Nanobody substitutions against the UPF0235 protein ENO94_01350

The starting design is a 121-residue nanobody (VHH) modelled against ENO94_01350, a UPF0235 protein from Acidobacteriota.

Target sequence: MKFTVKVIPNAKNNEIVNDAHGLRVKIKAPANDGKANRELIKYLAEQFNISNRNIEIISGLTSRSKLIRIHGLDTKKKSELAARLSLESF

Starting nanobody: EVQLVESGGGLVQPGGSLRLSCAASGSTSDIEATAWYRQAPGKGRELVAGIFIAGVTKYADSVKGRFTISRDNAKNTLYLQMNSLRPEDTAVYYCAFGLTVQFGRENMNYWGQGTLVTVSS

Folding the sequences together gives this model.
């Protein structure tokens, strides 16, 4: 399954915000040398209670707007995460 | 590329029913979200119902218990069964397909041209 995230590097703390303005992730790491990308994967894995190996950045490696793929999950975990990632106010 | 064509709109009395269809053509293997949106005159486009890749459904509170979203994968067609229709349901209804599991209007990649539903005495 796939989702788009906007990454905000050089933040004081790691933070996920998912609201009417979309999914944004603040990352403590700088954008250079792939540090923000590695910290993003680590932080998402922790927050979603999944392995780092389940998470791939498939587009936007040098962009703030990234396309993320999560793979290798059973049906129950897929449904749980899909619901969390799609959650916006109706 | 995906093309979407809605049908099944029309004029119906309050309490009536309609079934909307959205025929999809083109390459749909990467589609992860499918949804119906509606736009009433003078209002913004709002989500009505959606289906994720895992079969998870979501409904707007205003339509829960009255509307049912479904998909026929063999026919590549998305449906919206609308029961107990009210004048407030009057809108142009749009089918939308997305490459991600996110339902926000900004996350949908393909849109139909819309079908008008009018609920009036």
């Amino acid at each position: 399954m796939k989702f788009t995230v906007k990454v905000i590097p050089n933040a004081k703390n790691n933070e996920i915000v998912n609201d009417a303005h979309g999914l944004r992730v603040k990352i403590k790491a700088p954008a250079n040398d792939g540090k923000a990308n590695r910290e993003l994967i680590k932080y998402l894995a922790e927050q979603f209670n999944i392995s780092n190996r389940n998470i791939e950045i498939i587009s936007g490696l040098t962009s703030r707007s990234k396309l993320i793929r999560i793979h290798g999950l059973d049906t129950k975990k897929k449904s749980e995460l899909a619901a969390r990632l799609s959650l916006e106010s109706f | 590329e995906v093309q979407l064509v809605e049908s099944g709109g029309g004029l119906v009395q309050p309490g009536g029913s309609l079934r909307l269809s959205c025929a999809a053509s083109g390459s749909t293997s990467d589609i992860e979200a499918t949804a119906w949106y509606r736009q009433a005159p003078g209002k913004g486009r709002e989500l009505v119902a959606g289906i994720f890749i895992a079969g998870v459904t979501k409904y707007a509170d205003s339509v829960k218990g009255r509307f049912t979203i479904s998909r026929d994968n063999a026919k590549n067609t998305l449906y919206l069964q609308m029961n107990s229709l009210r004048p407030e349901d009057t809108a142009v209804y749009y089918c939308a397909f997305g490459l991600t599991v996110q339902f926000g209007r900004e996350n949908m990649n393909y849109w139909g041209q819309g079908t008008l539903v009018t609920v009036s005495s």

All structures and outcomes here are computed predictions, not measurements, and real binding may differ. Numbering is sequential along each chain and follows no antibody scheme.

The nanobody spans the target's N-terminal strand and a helix near its C terminus. In CDR3, V101 forms a backbone hydrogen bond with the main chain of target K2 and rests on M1 and L85. Binder T100 and Q102 contact target F3, and binder F103 meets target S86. E32 in CDR1 makes a salt bridge to target K2, while F52, A54 and V56 in CDR2 lie along the helix. Every substitution is in the binder, and each mutant is compared with the baseline, the best design so far.

1. A54V and R105P. A54 in CDR2 rests on target S79, while R105 in CDR3 has no stable contact. The pair is predicted to be beneficial and becomes the baseline. V54 stays on S79 and adds a backbone hydrogen bond to it, although binder E32 loses its salt bridge. P105 has no lasting partner either, but proline may stiffen the loop. The two contributions cannot be separated.

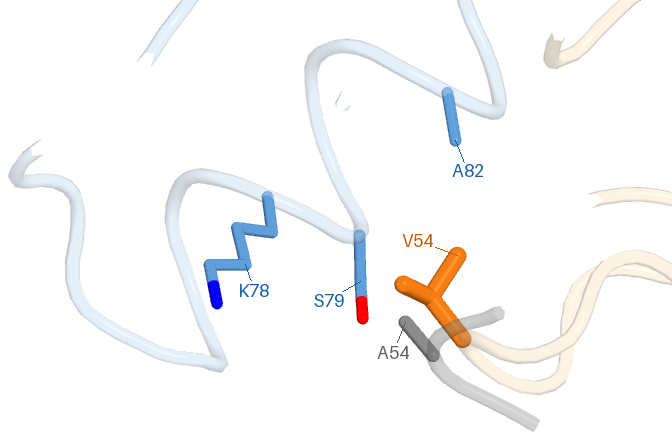
A54V beside target K78, S79 and A82, with the old side chain gray, the new one orange and target residues blue. Only one of the repeated predictions is pictured each time, with dashes for its possible hydrogen bonds; the description keeps to bonds found in a majority of the models.

2. V56I and V101L. V56 touches target A83, and V101 contacts target M1 while pairing with the K2 backbone. The modelled interaction gets much weaker, and the baseline stands. No reliable placement of the nanobody emerges, so there are no new contacts to interpret. Each side chain grows by only one carbon, which suggests that at least one site has little spare room.

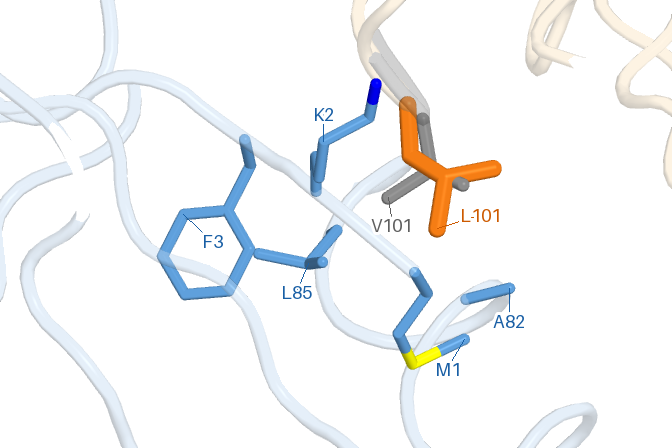
V101L with target M1, K2, F3, A82 and L85.

3. V54T and K58E. V54 sits on target S79, and K58 in CDR2 hydrogen-bonds to the backbone of target S86. These substitutions are expected to help, and both are kept. The nanobody shifts, leaving T54 only grazing target K78 and S79, while E58 lies against L87 and F90. Binder L47 and F103 also reach target F90, so the gain may reflect the new placement more than either side chain.

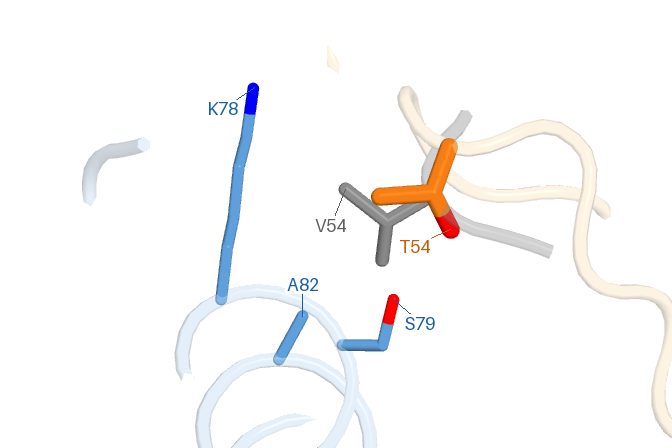
V54T near target K78, S79 and A82.

4. F52G and T54A. The ring of F52 leans on target A82, and T54 skims K78 and S79. This mutant is expected to be a stronger binder and takes over as baseline. G52 has no stable contact, and A54 returns to target S79. The nanobody moves again, giving up contacts with target F90 as binder I53 reaches A82 and binder V56 reaches A82 and A83. Removing the ring plausibly lets its neighbours settle onto the helix.

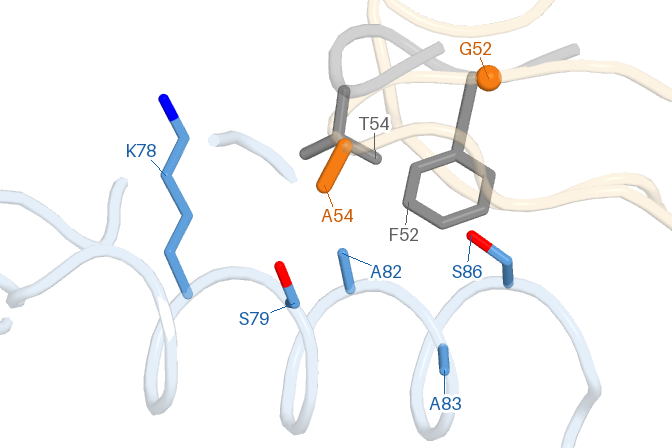
F52G and T54A along target K78, S79, A82, A83 and S86.

5. L99Y. L99 in CDR3 uses its backbone to hydrogen-bond to target K2. The change is predicted to be neutral, so leucine stays. Y99 makes the same bond and adds nothing, probably because this contact does not depend on the side chain.

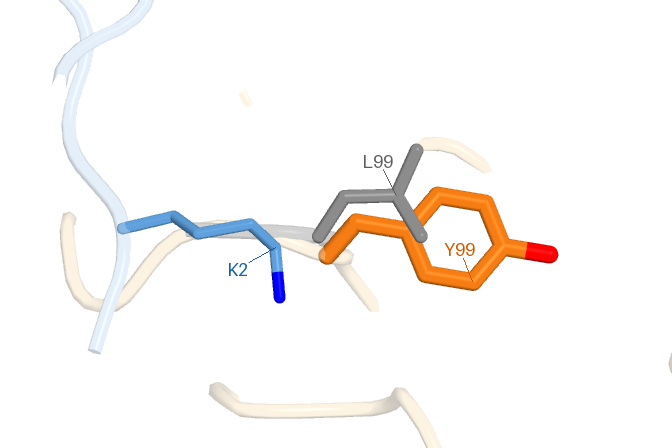
L99Y next to target K2.

6. E32M and E106Y. E32 lies against target M1 and K2 and hydrogen-bonds to the K2 backbone, while E106 in CDR3 just brushes target G22. The pair is expected to hurt and is dropped. M32 keeps the packing but lacks the carboxylate that accepted the hydrogen bond, and Y106 finds no steady partner. Binder D30 and L99 also lose their bonds to target K2, so a thinner polar network there is a likely cause.

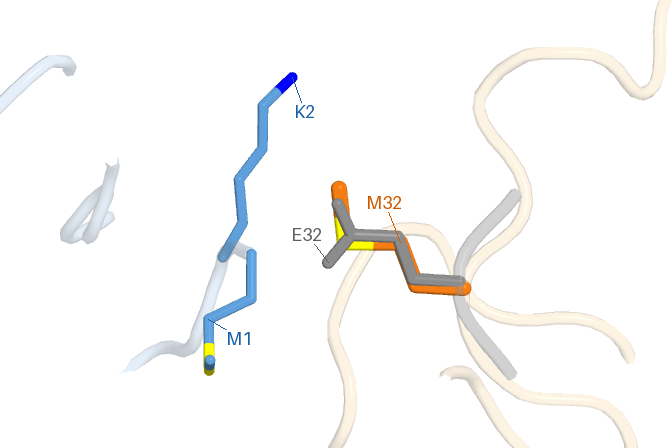
E32M with target M1 and K2.

7. Q102H. Q102 rests on target F3 and hydrogen-bonds to both the backbone and side chain of T4. Histidine is predicted to be strongly deleterious, and glutamine is retained. H102 keeps the F3 contact and the T4 backbone bond, and gains a bond to the backbone of target L85, but loses the T4 side chain. A rigid ring apparently cannot replace the flexible amide's paired donor and acceptor.

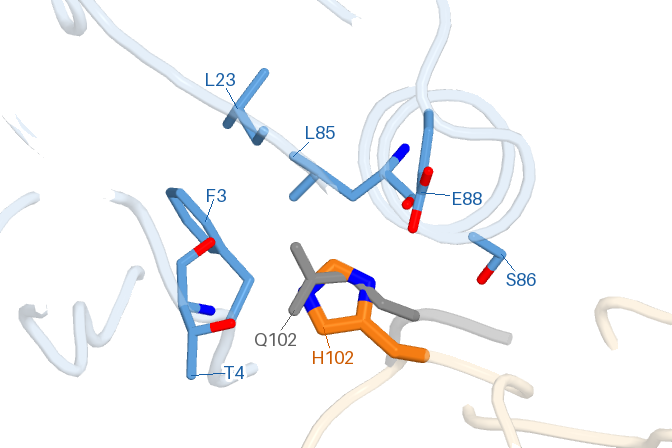
Q102H among target F3, T4, L23, L85 and S86.

8. E58K. E58 lies against target L87, and this substitution restores the starting residue. The modelled interaction gets stronger, and K58 joins the baseline. Lysine touches the same L87, so the contacts do not explain the gain, though a positive charge may suit nearby target E88. Glutamate may have been a passenger in mutant 3, or useful only in that earlier placement.

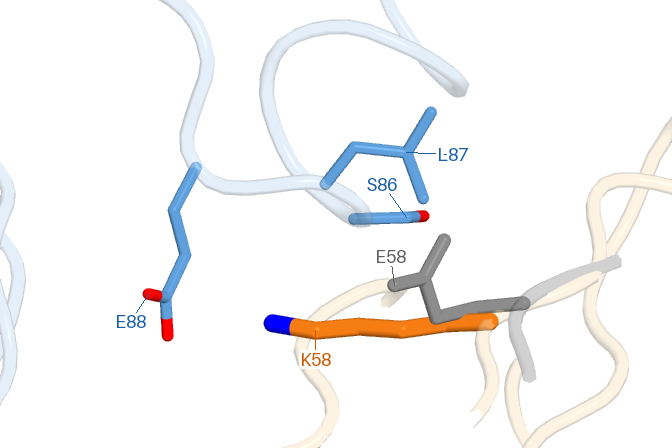
E58K beside target S86, L87 and E88.

9. A54V and N107F. A54 touches target S79, and N107 in CDR3 hydrogen-bonds to target T4. The predicted effect is neutral, and neither is kept. V54 still meets S79, while F107 replaces the hydrogen bond with packing against T4, and binder Q102 loses its own packing there. These exchanges may roughly cancel.

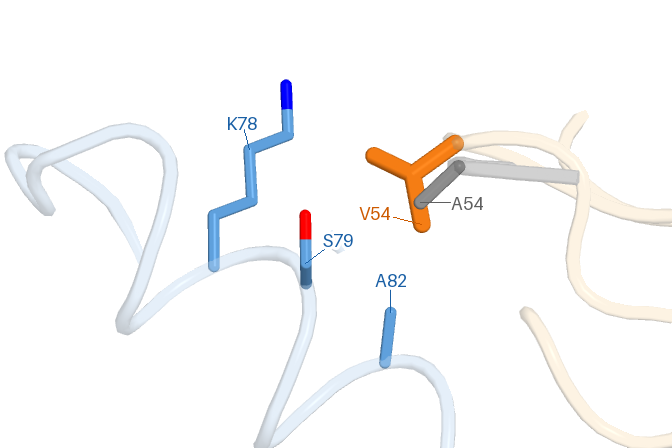
A54V with target K78, S79 and A82.

10. V56Y and F103L. V56 contacts target A83 and L87, and F103 rests on target S86. A weaker binder is expected, leaving the baseline unchanged. Y56 keeps A83 but trades L87 for S86, and L103 stays on S86. Losing the hydrophobic contact with L87 could be the cost, though the smaller side chain at 103 may contribute.

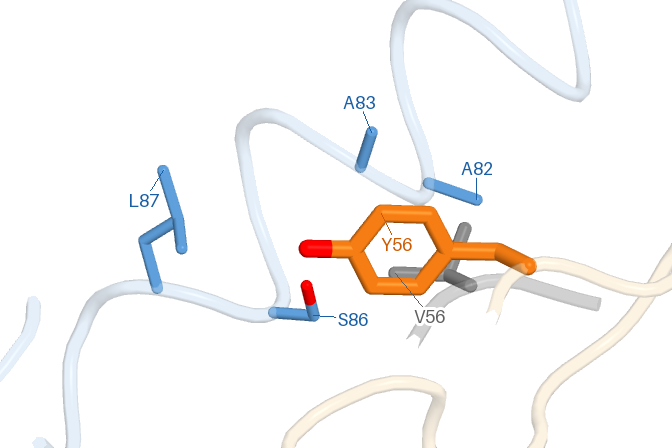
V56Y against target A82, A83, S86 and L87.

11. A54S and N107S. A54 sits on target S79, and N107 bonds to target T4. The modelled interaction is about the same, so the baseline holds. S54 touches both S79 and A83, while S107 loses steady contact. Together with mutant 9, this suggests that the hydrogen bond from N107 is dispensable.

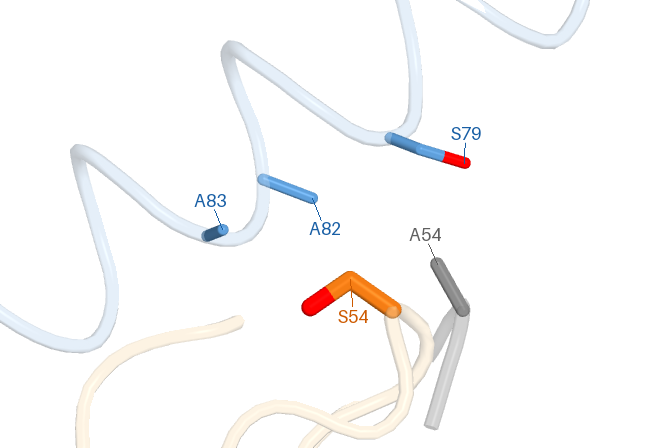
A54S near target S79, A82 and A83.

12. T100Y and F103A. T100 lies against K2 and F3 on the target strand, and F103 against S86 on the helix. The pair is expected to hurt badly and is discarded. The nanobody repositions, with Y100 on target L67 and A103 on target F90. Binder E32 loses its salt bridge to K2, which the baseline has by now regained. Adding bulk at one site while removing it at the other probably unseats CDR3.

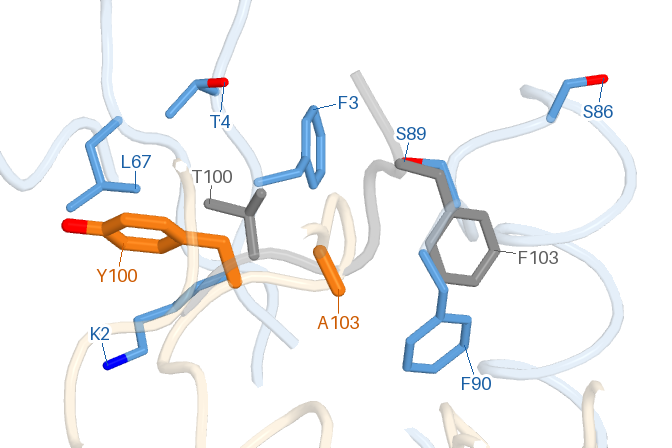
T100Y and F103A with target K2, F3, L67, S86 and F90.

13. V101Y and Q102N. V101 contacts target L85 and makes backbone bonds to K2 and S86, while Q102 engages target F3 and T4. This mutant is expected to be a far weaker binder and is not kept. Y101 adds contacts with target M1 and A82, and N102 keeps its hydrogen bonds to T4 but no longer packs there. Binder E32 loses its salt bridge, and binder I53 and V56 leave target A82 and L87, respectively. The tyrosine may gain its contacts by displacing its neighbours.

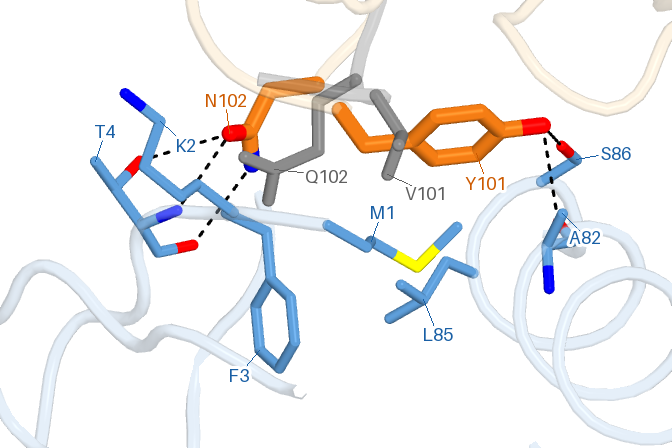
V101Y and Q102N among target M1, K2, F3, T4, A82, L85 and S86.

14. V101I and F103L. V101 links target K2 with L85 and S86, and F103 leans on S86. The combination is predicted to be strongly deleterious, and the baseline remains. I101 adds packing on target M1 and A82 but loses the S86 bond, and L103 swaps packing on S86 for a backbone hydrogen bond. Binder E32 again loses its salt bridge. Even slight extra bulk between strand and helix may disturb the loop, particularly without the ring at 103.

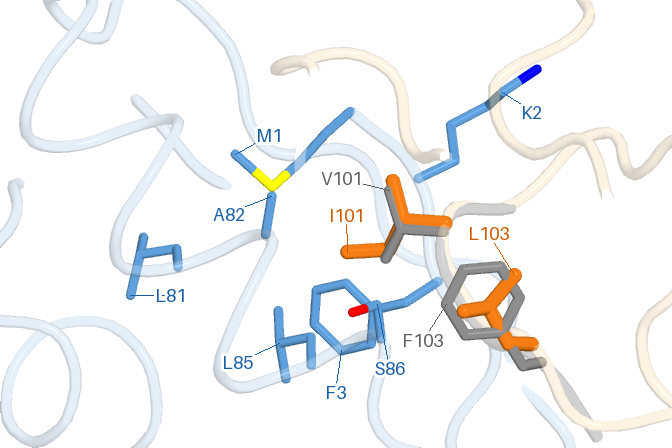
V101I and F103L with target M1, K2, A82, L85 and S86.

15. I53R and N107G. I53 in CDR2 rests on target A82, and N107 bonds to target T4. The modelled interaction weakens sharply, so both are dropped. Neither new residue holds a contact, and binder E32 comes away from target M1 and K2. Since other mutants tolerate losing N107, a long charged side chain at a nonpolar site is the likelier cause, although glycine could also loosen CDR3.

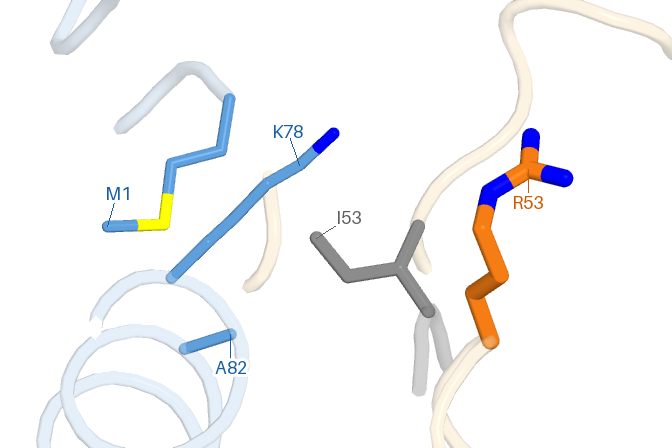
I53R near target M1, K78 and A82.

16. L99D and V101I. Both original residues bond to target K2 through their backbones, and V101 also engages L85 and S86. The pair is expected to hurt and is not carried forward. The backbone bonds survive and I101 adds target M1, but binder E32 loses its salt bridge. That loss also accompanies V101I in mutant 14, which points toward the isoleucine, though a new negative charge near K2 may matter too.

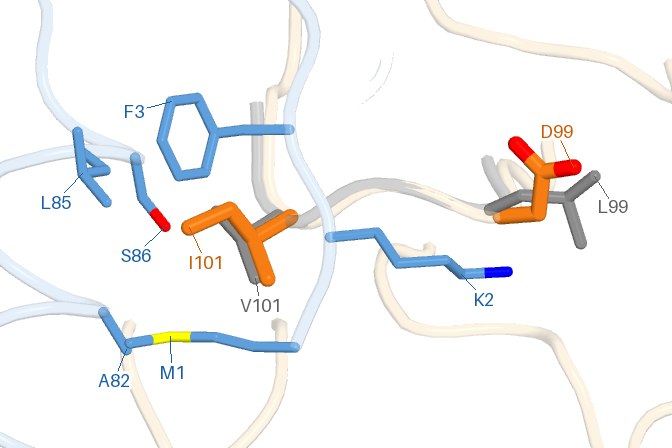
V101I and L99D with target M1, K2, F3, L85 and S86.

17. V56G. V56 lies against A83 and L87 on the target helix. Glycine is predicted to be deleterious, and valine stays. G56 has no stable contact, binder K58 leaves target L87, and binder V101 loses its bond to target S86. The valine seems both to cover a nonpolar patch and to steady the contacts around it.

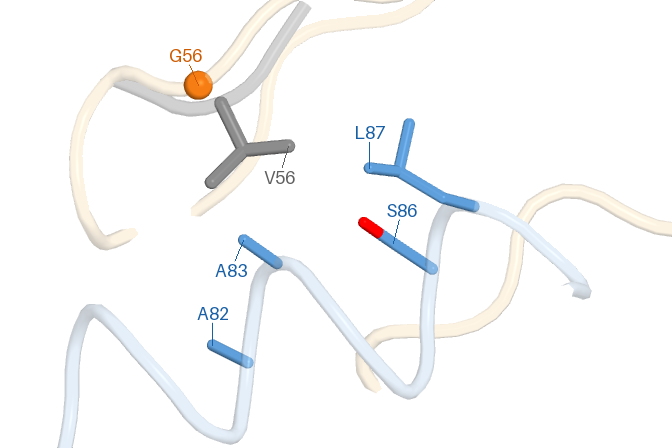
V56G beside target A82, A83, S86 and L87.

18. V56G and F103L. V56 covers target A83 and L87, and F103 touches target S86. The mutant is expected to be a weaker binder and is set aside. G56 again loses its contacts, L103 stays on S86, and binder I53 slips off target A82. The outcome resembles that of V56G alone, so leucine offers no evident rescue and its own cost is unclear.

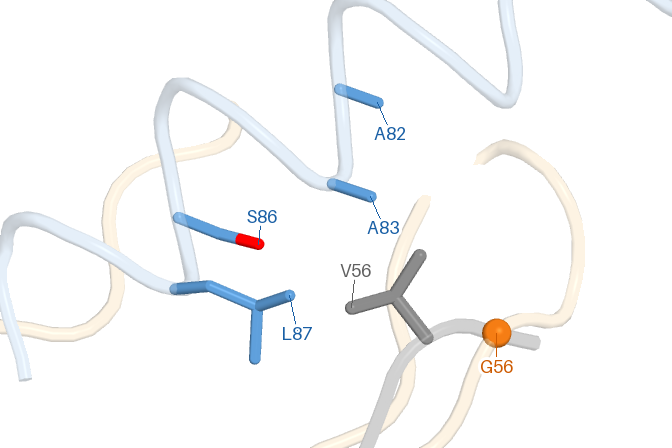
V56G in the double mutant, with target A82, A83, S86 and L87.

The best design overall is mutant 8: EVQLVESGGGLVQPGGSLRLSCAASGSTSDIEATAWYRQAPGKGRELVAGIGIAGVTKYADSVKGRFTISRDNAKNTLYLQMNSLRPEDTAVYYCAFGLTVQFGPENMNYWGQGTLVTVSS

It is predicted to be a much stronger binder than the starting design, and its interface is modelled with confidence. Positions 54 and 58 end where they began, leaving F52G and R105P as the only net substitutions. Neither new residue steadily touches the target, so any benefit from either is probably indirect, through fit or loop shape. Neither is tested alone.

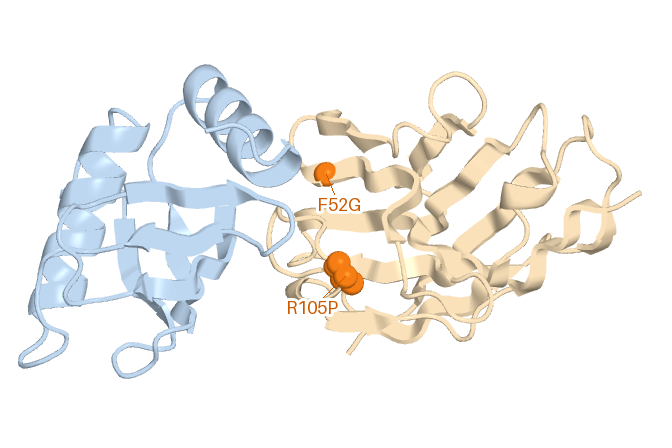
The final complex, with the target pale blue, the binder pale orange and side chains that differ from the start as orange spheres.

The predictions favor a binder that holds the target's first strand and its C-terminal helix together. On the strand, they favor backbone pairing from binder V101 to target K2, a glutamine at 102 to hydrogen-bond with target T4, and a glutamate at 32 beside target M1 and K2, with T100 and F103 retained in CDR3. On the helix, they favor aliphatic side chains at binder 53 and 56 against target A82, A83 and L87, lysine over glutamate at 58, and apparently little bulk at 52. Proline at 105 fits this arrangement, and positions 54, 99 and 107 tolerate some variation.

The predictions most directly disfavor histidine at 102 and glycine at 56. Paired substitutions also argue against enlarging 100 or 101, shrinking 103, placing a charge at 53 or removing the carboxylate at 32. On this surface, extra contacts from a larger side chain count for less in the predictions than preserving the fit of its neighbours.